# Substitutions in a minibinder against an archaeal retropepsin-like protein

The target is a retropepsin-like domain-containing protein from Archaea.

Target sequence: MALSYKFKRFRLEDGTYTKRPIIDIILKNDDKSLEFGAILDSGSDITTIPKAVADYLELKTEDKEVEMVGYKGKGKVKQSRITIIFKSKVQRQDEILSRVPVAIMQDPEEQDIIIGTSGVFEHFKIVFNDTKNIILTRLINF

Starting binder sequence: DERIERLFARARDEASVKAAADELRRIGRERGLADPETGRQYSDDVYVDYEPDADIVQVIYRDEQGRARLKVFNLSAQ

Computed backbone of the complex, before any changes:
Amino acid sequence: MALSYKFKRFRLEDGTYTKRPIIDIILKNDDKSLEFGAILDSGSDITTIPKAVADYLELKTEDKEVEMVGYKGKGKVKQSRITIIFKSKVQRQDEILSRVPVAIMQDPEEQDIIIGTSGVFEHFKIVFNDTKNIILTRLINF
Amino acid sequence: DERIERLFARARDEASVKAAADELRRIGRERGLADPETGRQYSDDVYVDYEPDADIVQVIYRDEQGRARLKVFNLSAQ
């Protein structure tokens, strides 16, 4: 199955524009879910989510905070697992990944949702068509 | 256009944060936006967390398309 997303324009602080690979996902834990735009980032090892998102979803977390070096530098995180649903625009054939490892950012000012490689990229063939399209094709498990 | 900044601009304590959150919920109900599958009002998905030691409010709300948004306010900067 193939999912297609377009890059979205973002205005930088200096007034110029960039395109970012923002994909529409549902974050789910049991009966609670939120649909978010998330940054698809092949340079991040683990998916990160804001503390408020994890709290709303009532994710069960390890109590121990650990230091994580991420794309914004160092920060404290708590580890958990989450279900990520990649919505299909056509045919309603969503792709569901269960028990994806996540790092919950403890800094309350962190607002970004970043999809990292662990538990995600091994399930898809991912094609970045220049800065226009992102195509995710679910790999067949054998 | 969501003007959530105005709602939280004068928030200073738990009571004023709750009042701003309740107003955000009221505005959302007035708009009548709901999940087409469940019928649940998007205003019912408003989540507010006030961190008094850091003087920060975190707000999760739904936009007109039903997509969740997170906004963080630093009350010490107001």
């Amino acid at each position: 199955m193939a999912l297609s997303y377009k890059f979205k324009r973002f205005r930088l602080e200096d007034g110029t524009y960039t395109k970012r690979p923002i994909i529409d996902i549902i974050l789910k834990n049991d009966d609670k879910s939120l649909e978010f735009g998330a940054i698809l980032d092949s340079g991040s090892d683990i998916t990160t989510i804001p503390k408020a998102v994890a709290d709303y979803l009532e994710l069960k977390t390890e109590d121990k905070e650990v230091e994580m070096v991420g794309y914004k530098g160092k920060g404290k995180v708590k580890q958990s697992r989450i279900t990520i649903i990649f919505k299909s625009k056509v045919q309603r054939q969503d792709e569901i990944l269960s028990r994806v490892p996540v790092a919950i950012m403890q800094d309350p000012e962190e607002q970004d949702i970043i999809i990292g490689t662990s538990g995600v990229f091994e399930h898809f063939k991912i094609v970045f068509n220049d800065t226009k399209n992102i195509i995710l094709t679910r790999l067949i498990n054998f | 256009d969501e003007r959530i900044e105005r709602l939280f601009a004068r928030a200073r304590d738990e009571a004023s944060v709750k009042a701003a959150a309740d107003e955000l919920r009221r505005i959302g109900r007035e708009r009548g936006l709901a999940d087409p599958e469940t019928g649940r009002q998007y205003s019912d998905d408003v989540y507010v967390d006030y961190e008094p030691d850091a003087d920060i409010v975190q707000v999760i709300y739904r936009d007109e398309q039903g997509r969740a948004r997170l906004k963080v306010f630093n009350l010490s900067a107001q």

All structures and binding effects described here are computed, and none is measured.

## The binder's strands and target residues 33 to 36

The first mutant combines I56N and A68I. Binder I56, on the second strand, packs against target P108 and E109. Binder A68, on the third, lies against target L34 and F36 and shares a backbone hydrogen bond with E35. The mutant is expected to be a weaker binder, and its placement is uncertain. N56 may give up nonpolar contact, or I68 may crowd the paired backbones.

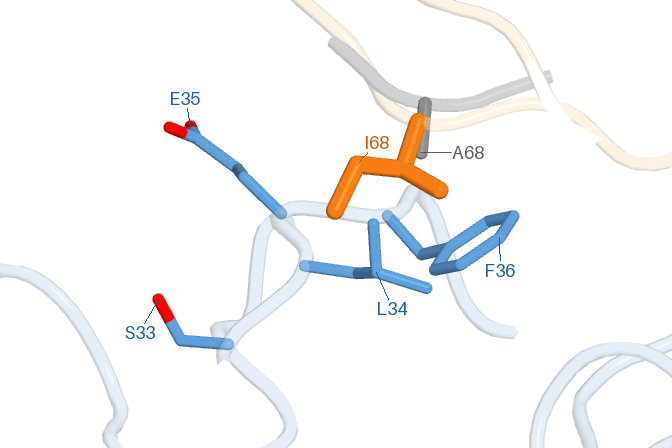
A68I on the parent's pose near target L34, E35 and F36, with the old side chain gray, the new one orange and target residues blue. Dashes in these pictures mark polar contacts in a single prediction; the discussion ignores those that don't recur across predictions.

Y47S, R62V and R67K change each of the three strands. In the parent, Y47 rests on target A52, D55 and Y56, and R62 hydrogen-bonds to the backbone of target S33. Binder R67 touches target E35 and forms a salt bridge with D24, but sits near the like-charged K8. Computed binding goes down, with no reliable pose. Losing the aromatic ring or the R62 hydrogen bond could each contribute.

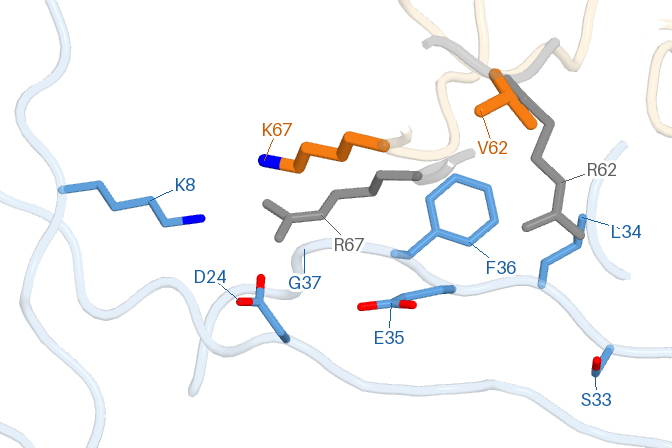
R67K and R62V on the parent's pose, near target K8, D24, S33 and E35.

I60F and K71L replace an isoleucine packed against target L34, A52 and V53, and a lysine that only grazes target Q111. This mutant ranks lower and cannot be placed with confidence. The phenylalanine may be too bulky for the nonpolar patch, although K71L could share the responsibility.

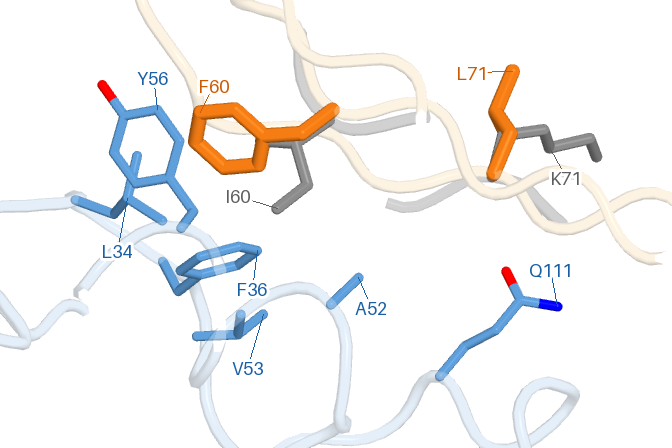
I60F and K71L on the parent's pose, near target L34, A52, V53 and Q111.

R62I and A68F alter the binder residues that meet target S33 and L34 through F36, respectively. The result is a predicted loss, without a dependable bound structure. Isoleucine cannot make the arginine's side-chain hydrogen bond, and a ring at 68 may hold the backbones apart.

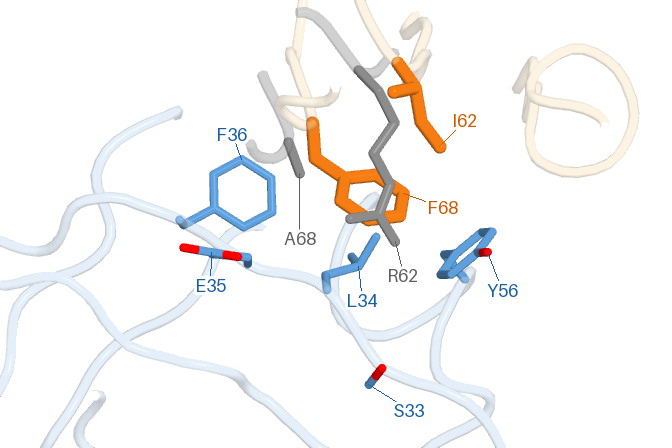
A68F and R62I beside target S33, L34, E35 and F36.

R67I alone removes the binder arginine that lies between target D24 and K8 and touches E35. The substitution is expected to enhance affinity, and this mutant becomes the parent. I67 keeps the packing on target E35, while the salt bridge and the like-charge contact both disappear. Among other shifts, binder R62 gains a hydrogen bond to target Y56 as binder D45 loses one. Relief of repulsion, together with isoleucine's preference for strands, may outweigh the lost salt bridge.

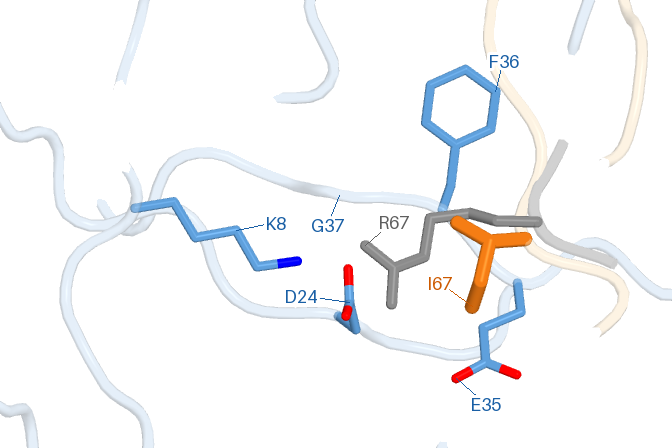
R67I near target K8, D24 and E35.

## Contacts around the target helix and P108

A54S changes a binder loop residue that just brushes target P108. Computed binding goes up, and the substitution is carried forward. S54 makes equally little contact, but binder D45 recovers its hydrogen bond to target Y56, and binder Y47 and D49 gain packing on the target helix. Binder E51 loses both its salt bridge with target K51 and its proximity to the like-charged D55. The benefit is probably indirect, perhaps through the shape of the loop.

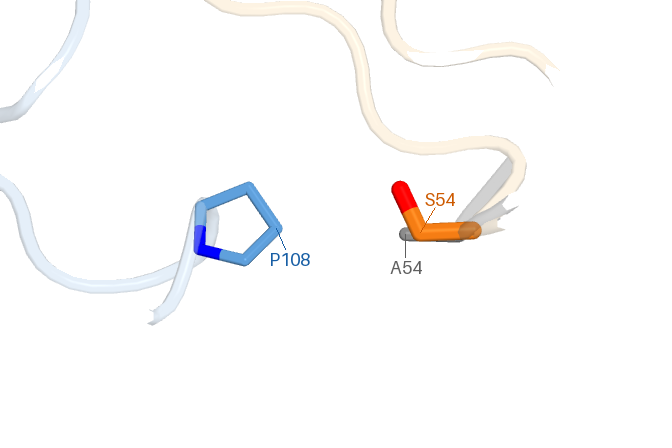
A54S beside target P108.

The next mutant carries R40N, R62Q and L70F. Binder R40 is a loop residue without a lasting target contact, R62 hydrogen-bonds to target S33 and Y56, and L70 packs on target P50 and Q111. It ranks much lower, and its binding mode is unresolved. Glutamine may be too short to replace the arginine, or phenylalanine too large for the leucine's site.

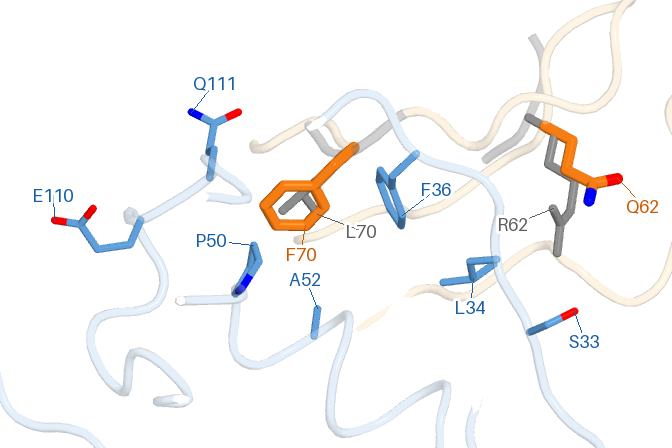
L70F and R62Q near target S33, P50 and Q111.

A68E and V72E introduce acids on the third strand, where the alanine meets target L34 and F36 and the valine meets target E109 and Q111. A large predicted loss follows, with no trustworthy pose. Both charges plausibly clash with their surroundings, as E68 would face nonpolar side chains and E72 another glutamate.

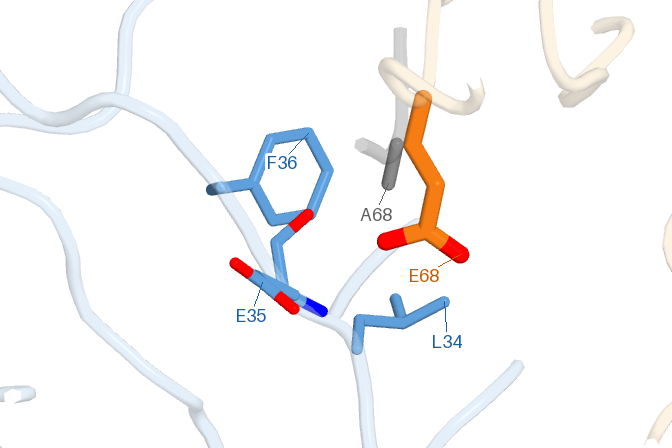
A68E on the parent's pose, against target L34, E35 and F36.

Q58L replaces a second-strand glutamine that packs on target A52 and P108 and hydrogen-bonds to the backbone of A52, P108 and E110. This single substitution is expected to reduce affinity sharply, and leaves the pose uncertain. Leucine is similar in size but has no amide, which suggests that these backbone groups need a polar partner.

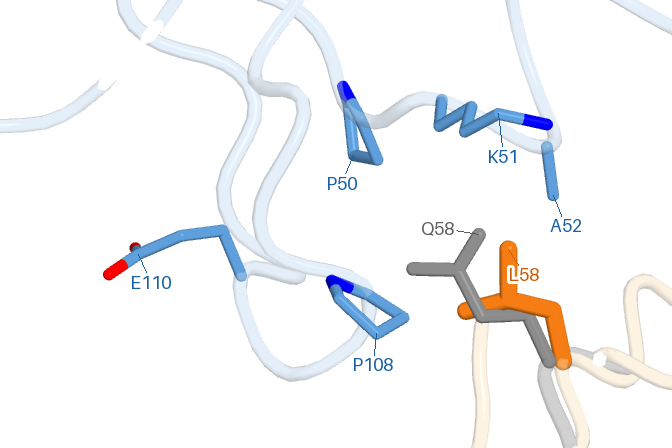
Q58L on the parent's pose, near target A52, P108 and E110.

Y47V shrinks the first-strand residue that covers target D55 and Y56. Computed binding goes down steeply, and no convincing complex emerges. Valine probably lacks the reach and flat surface to cover this part of the helix.

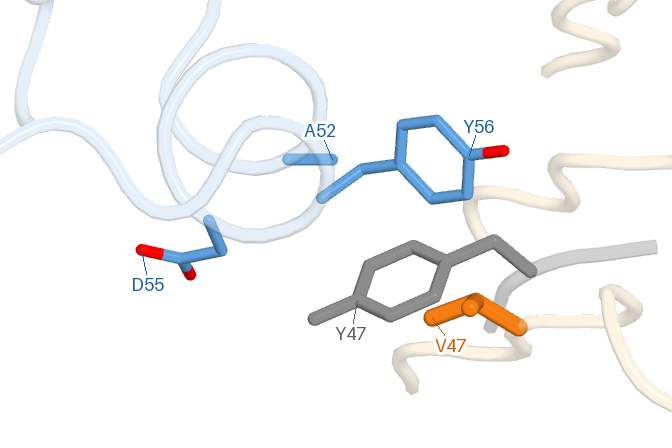
Y47V near target A52, D55 and Y56.

I56M and I60N replace the binder isoleucines that contact target P108 and E109, and target L34, A52 and V53, respectively. The mutant is expected to be a much weaker binder, with no well-defined placement. Burying asparagine against a nonpolar patch is a likely cost, though the flexible methionine may also fit poorly.

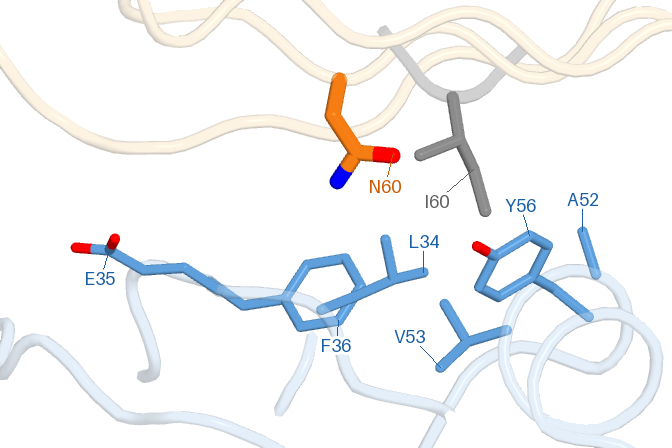
I60N facing target L34, A52, V53 and Y56.

Y47F and A68G trim the tyrosine on target D55 and Y56 and the alanine on target L34 and F36. The pair ranks higher and forms the new parent. F47 keeps the helix contacts, and G68 keeps the backbone hydrogen bond to target E35 while giving up its packing. Binder I60 trades target L34 for Y56, and binder R62 packs on L34 but loses its hydrogen bond to Y56. The ring at 47 seems to matter more than its hydroxyl, and glycine may allow a closer fit, but neither substitution is tested alone.

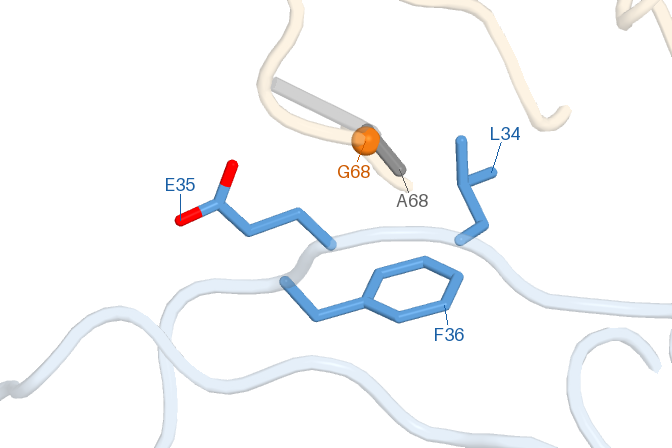
A68G beside target L34, E35 and F36.

## The periphery and the contacts near target E109 and Q111

Q41L changes a binder loop residue with no persistent target contact. The outcome is a large predicted loss. L41 also makes no steady contact, but nearby binder D45 loses its hydrogen bond to target Y56. The loop may be disturbed, although the contacts do little to explain the size of the effect.

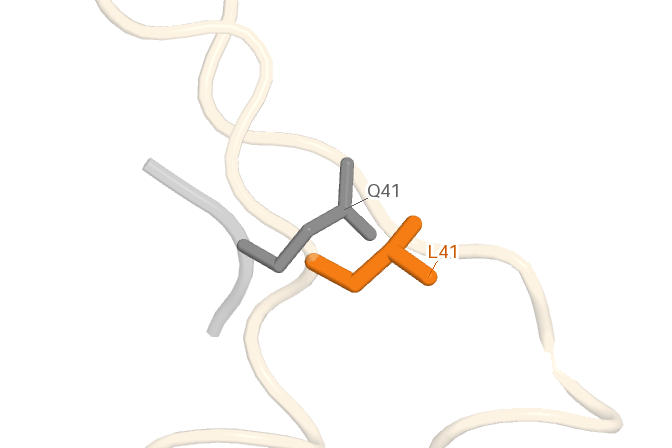
Q41L, with no target residue close enough to be drawn.

A20I, S43A and V57S lie in the binder's second helix, a loop and the second strand, and none of the original residues steadily touches the target. The combination yields a predicted gain and is retained. The new side chains also stay out of the interface, while binder N74 gains a hydrogen bond to target E109. A small adjustment of the fold is possible, but no single substitution can be credited.

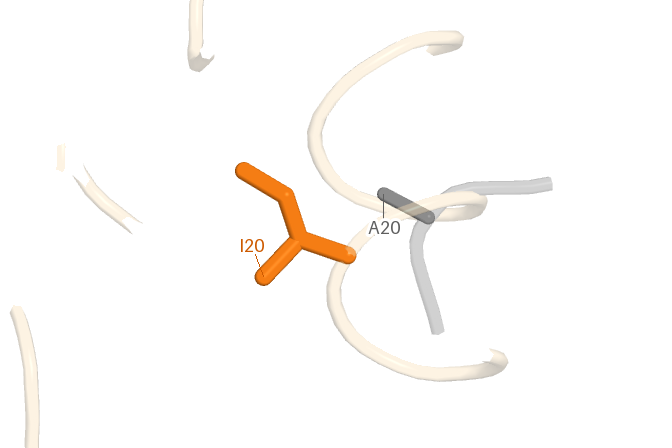
A20I, with no target residue close enough to be drawn.

L70Q puts an amide in place of the binder leucine on target P50 and Q111. The mutant ranks far lower than the parent. Q70 keeps those contacts, reaches target V53 and hydrogen-bonds to the backbone of Q111. However, binder Q58 loses its hydrogen bond to target E110, and binder E51 takes over the salt bridge to target K51 from D49 while approaching the like-charged D55. The new hydrogen bond apparently cannot pay for burying a polar group and disturbing its neighbors.

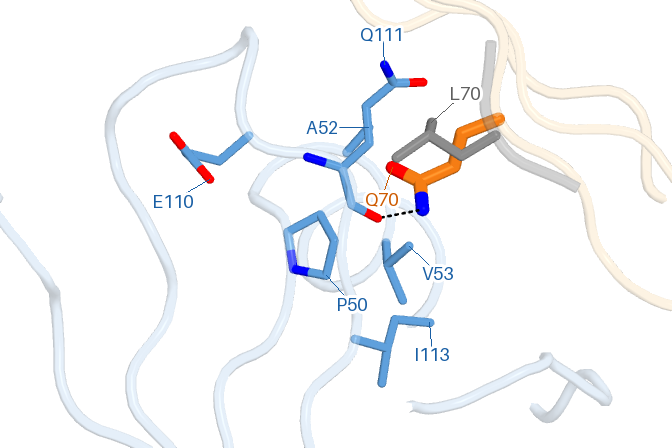
L70Q near target P50, V53, E110 and Q111.

I56M, G66R and I67T are made together. Binder I56 packs on target P108 and E109, G66 scarcely reaches target E35, and I67 now lies against target D24, E35 and F36. These substitutions are expected to reduce affinity greatly, and the pose is unreliable. Threonine offers less nonpolar surface, and arginine may not tolerate the glycine's backbone shape. I56M appears in another strongly disfavored mutant, but never alone.

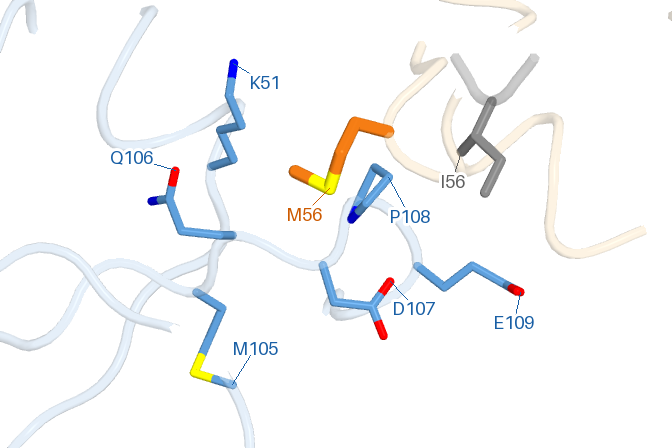
I56M on the parent's pose, near target P108 and E109.

## What the target favors

The best design carries A20I, S43A, Y47F, A54S, V57S, R67I and A68G. It ranks far higher than the starting binder, and its interface is predicted with confidence.

Final binder sequence: DERIERLFARARDEASVKAIADELRRIGRERGLADPETGRQYADDVFVDYEPDSDISQVIYRDEQGIGRLKVFNLSAQ

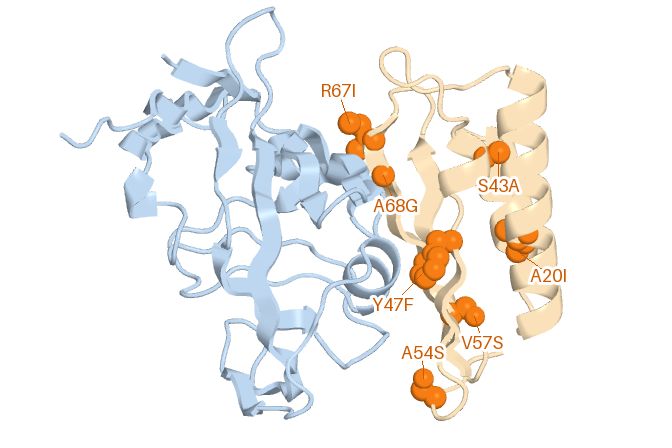
The final complex, with the target pale blue, the binder pale orange and side chains that differ from the start as orange spheres.

The predictions favor an aromatic ring at binder position 47 over target D55 and Y56, glutamine at 58 to bond with the target backbone, and leucine at 70 against target P50 and Q111. Beside target E35, they favor isoleucine over arginine at binder position 67. Evidence from combined substitutions also points to a very small residue at 68, to isoleucines at 56 and 60, and to keeping R62 and V72.

Around this core, the modelled binder uses D45 to hydrogen-bond with target Y56 and N74 with target E109, while its D49 and E37 form salt bridges with target K51 and K87. The predictions disfavor a small side chain at binder position 47, a nonpolar one at 58, a polar one at 70, and probably bulk or charge at 68. Positions outside the interface also need care, since A54S and Q41L move computed binding in opposite directions with little or no direct contact.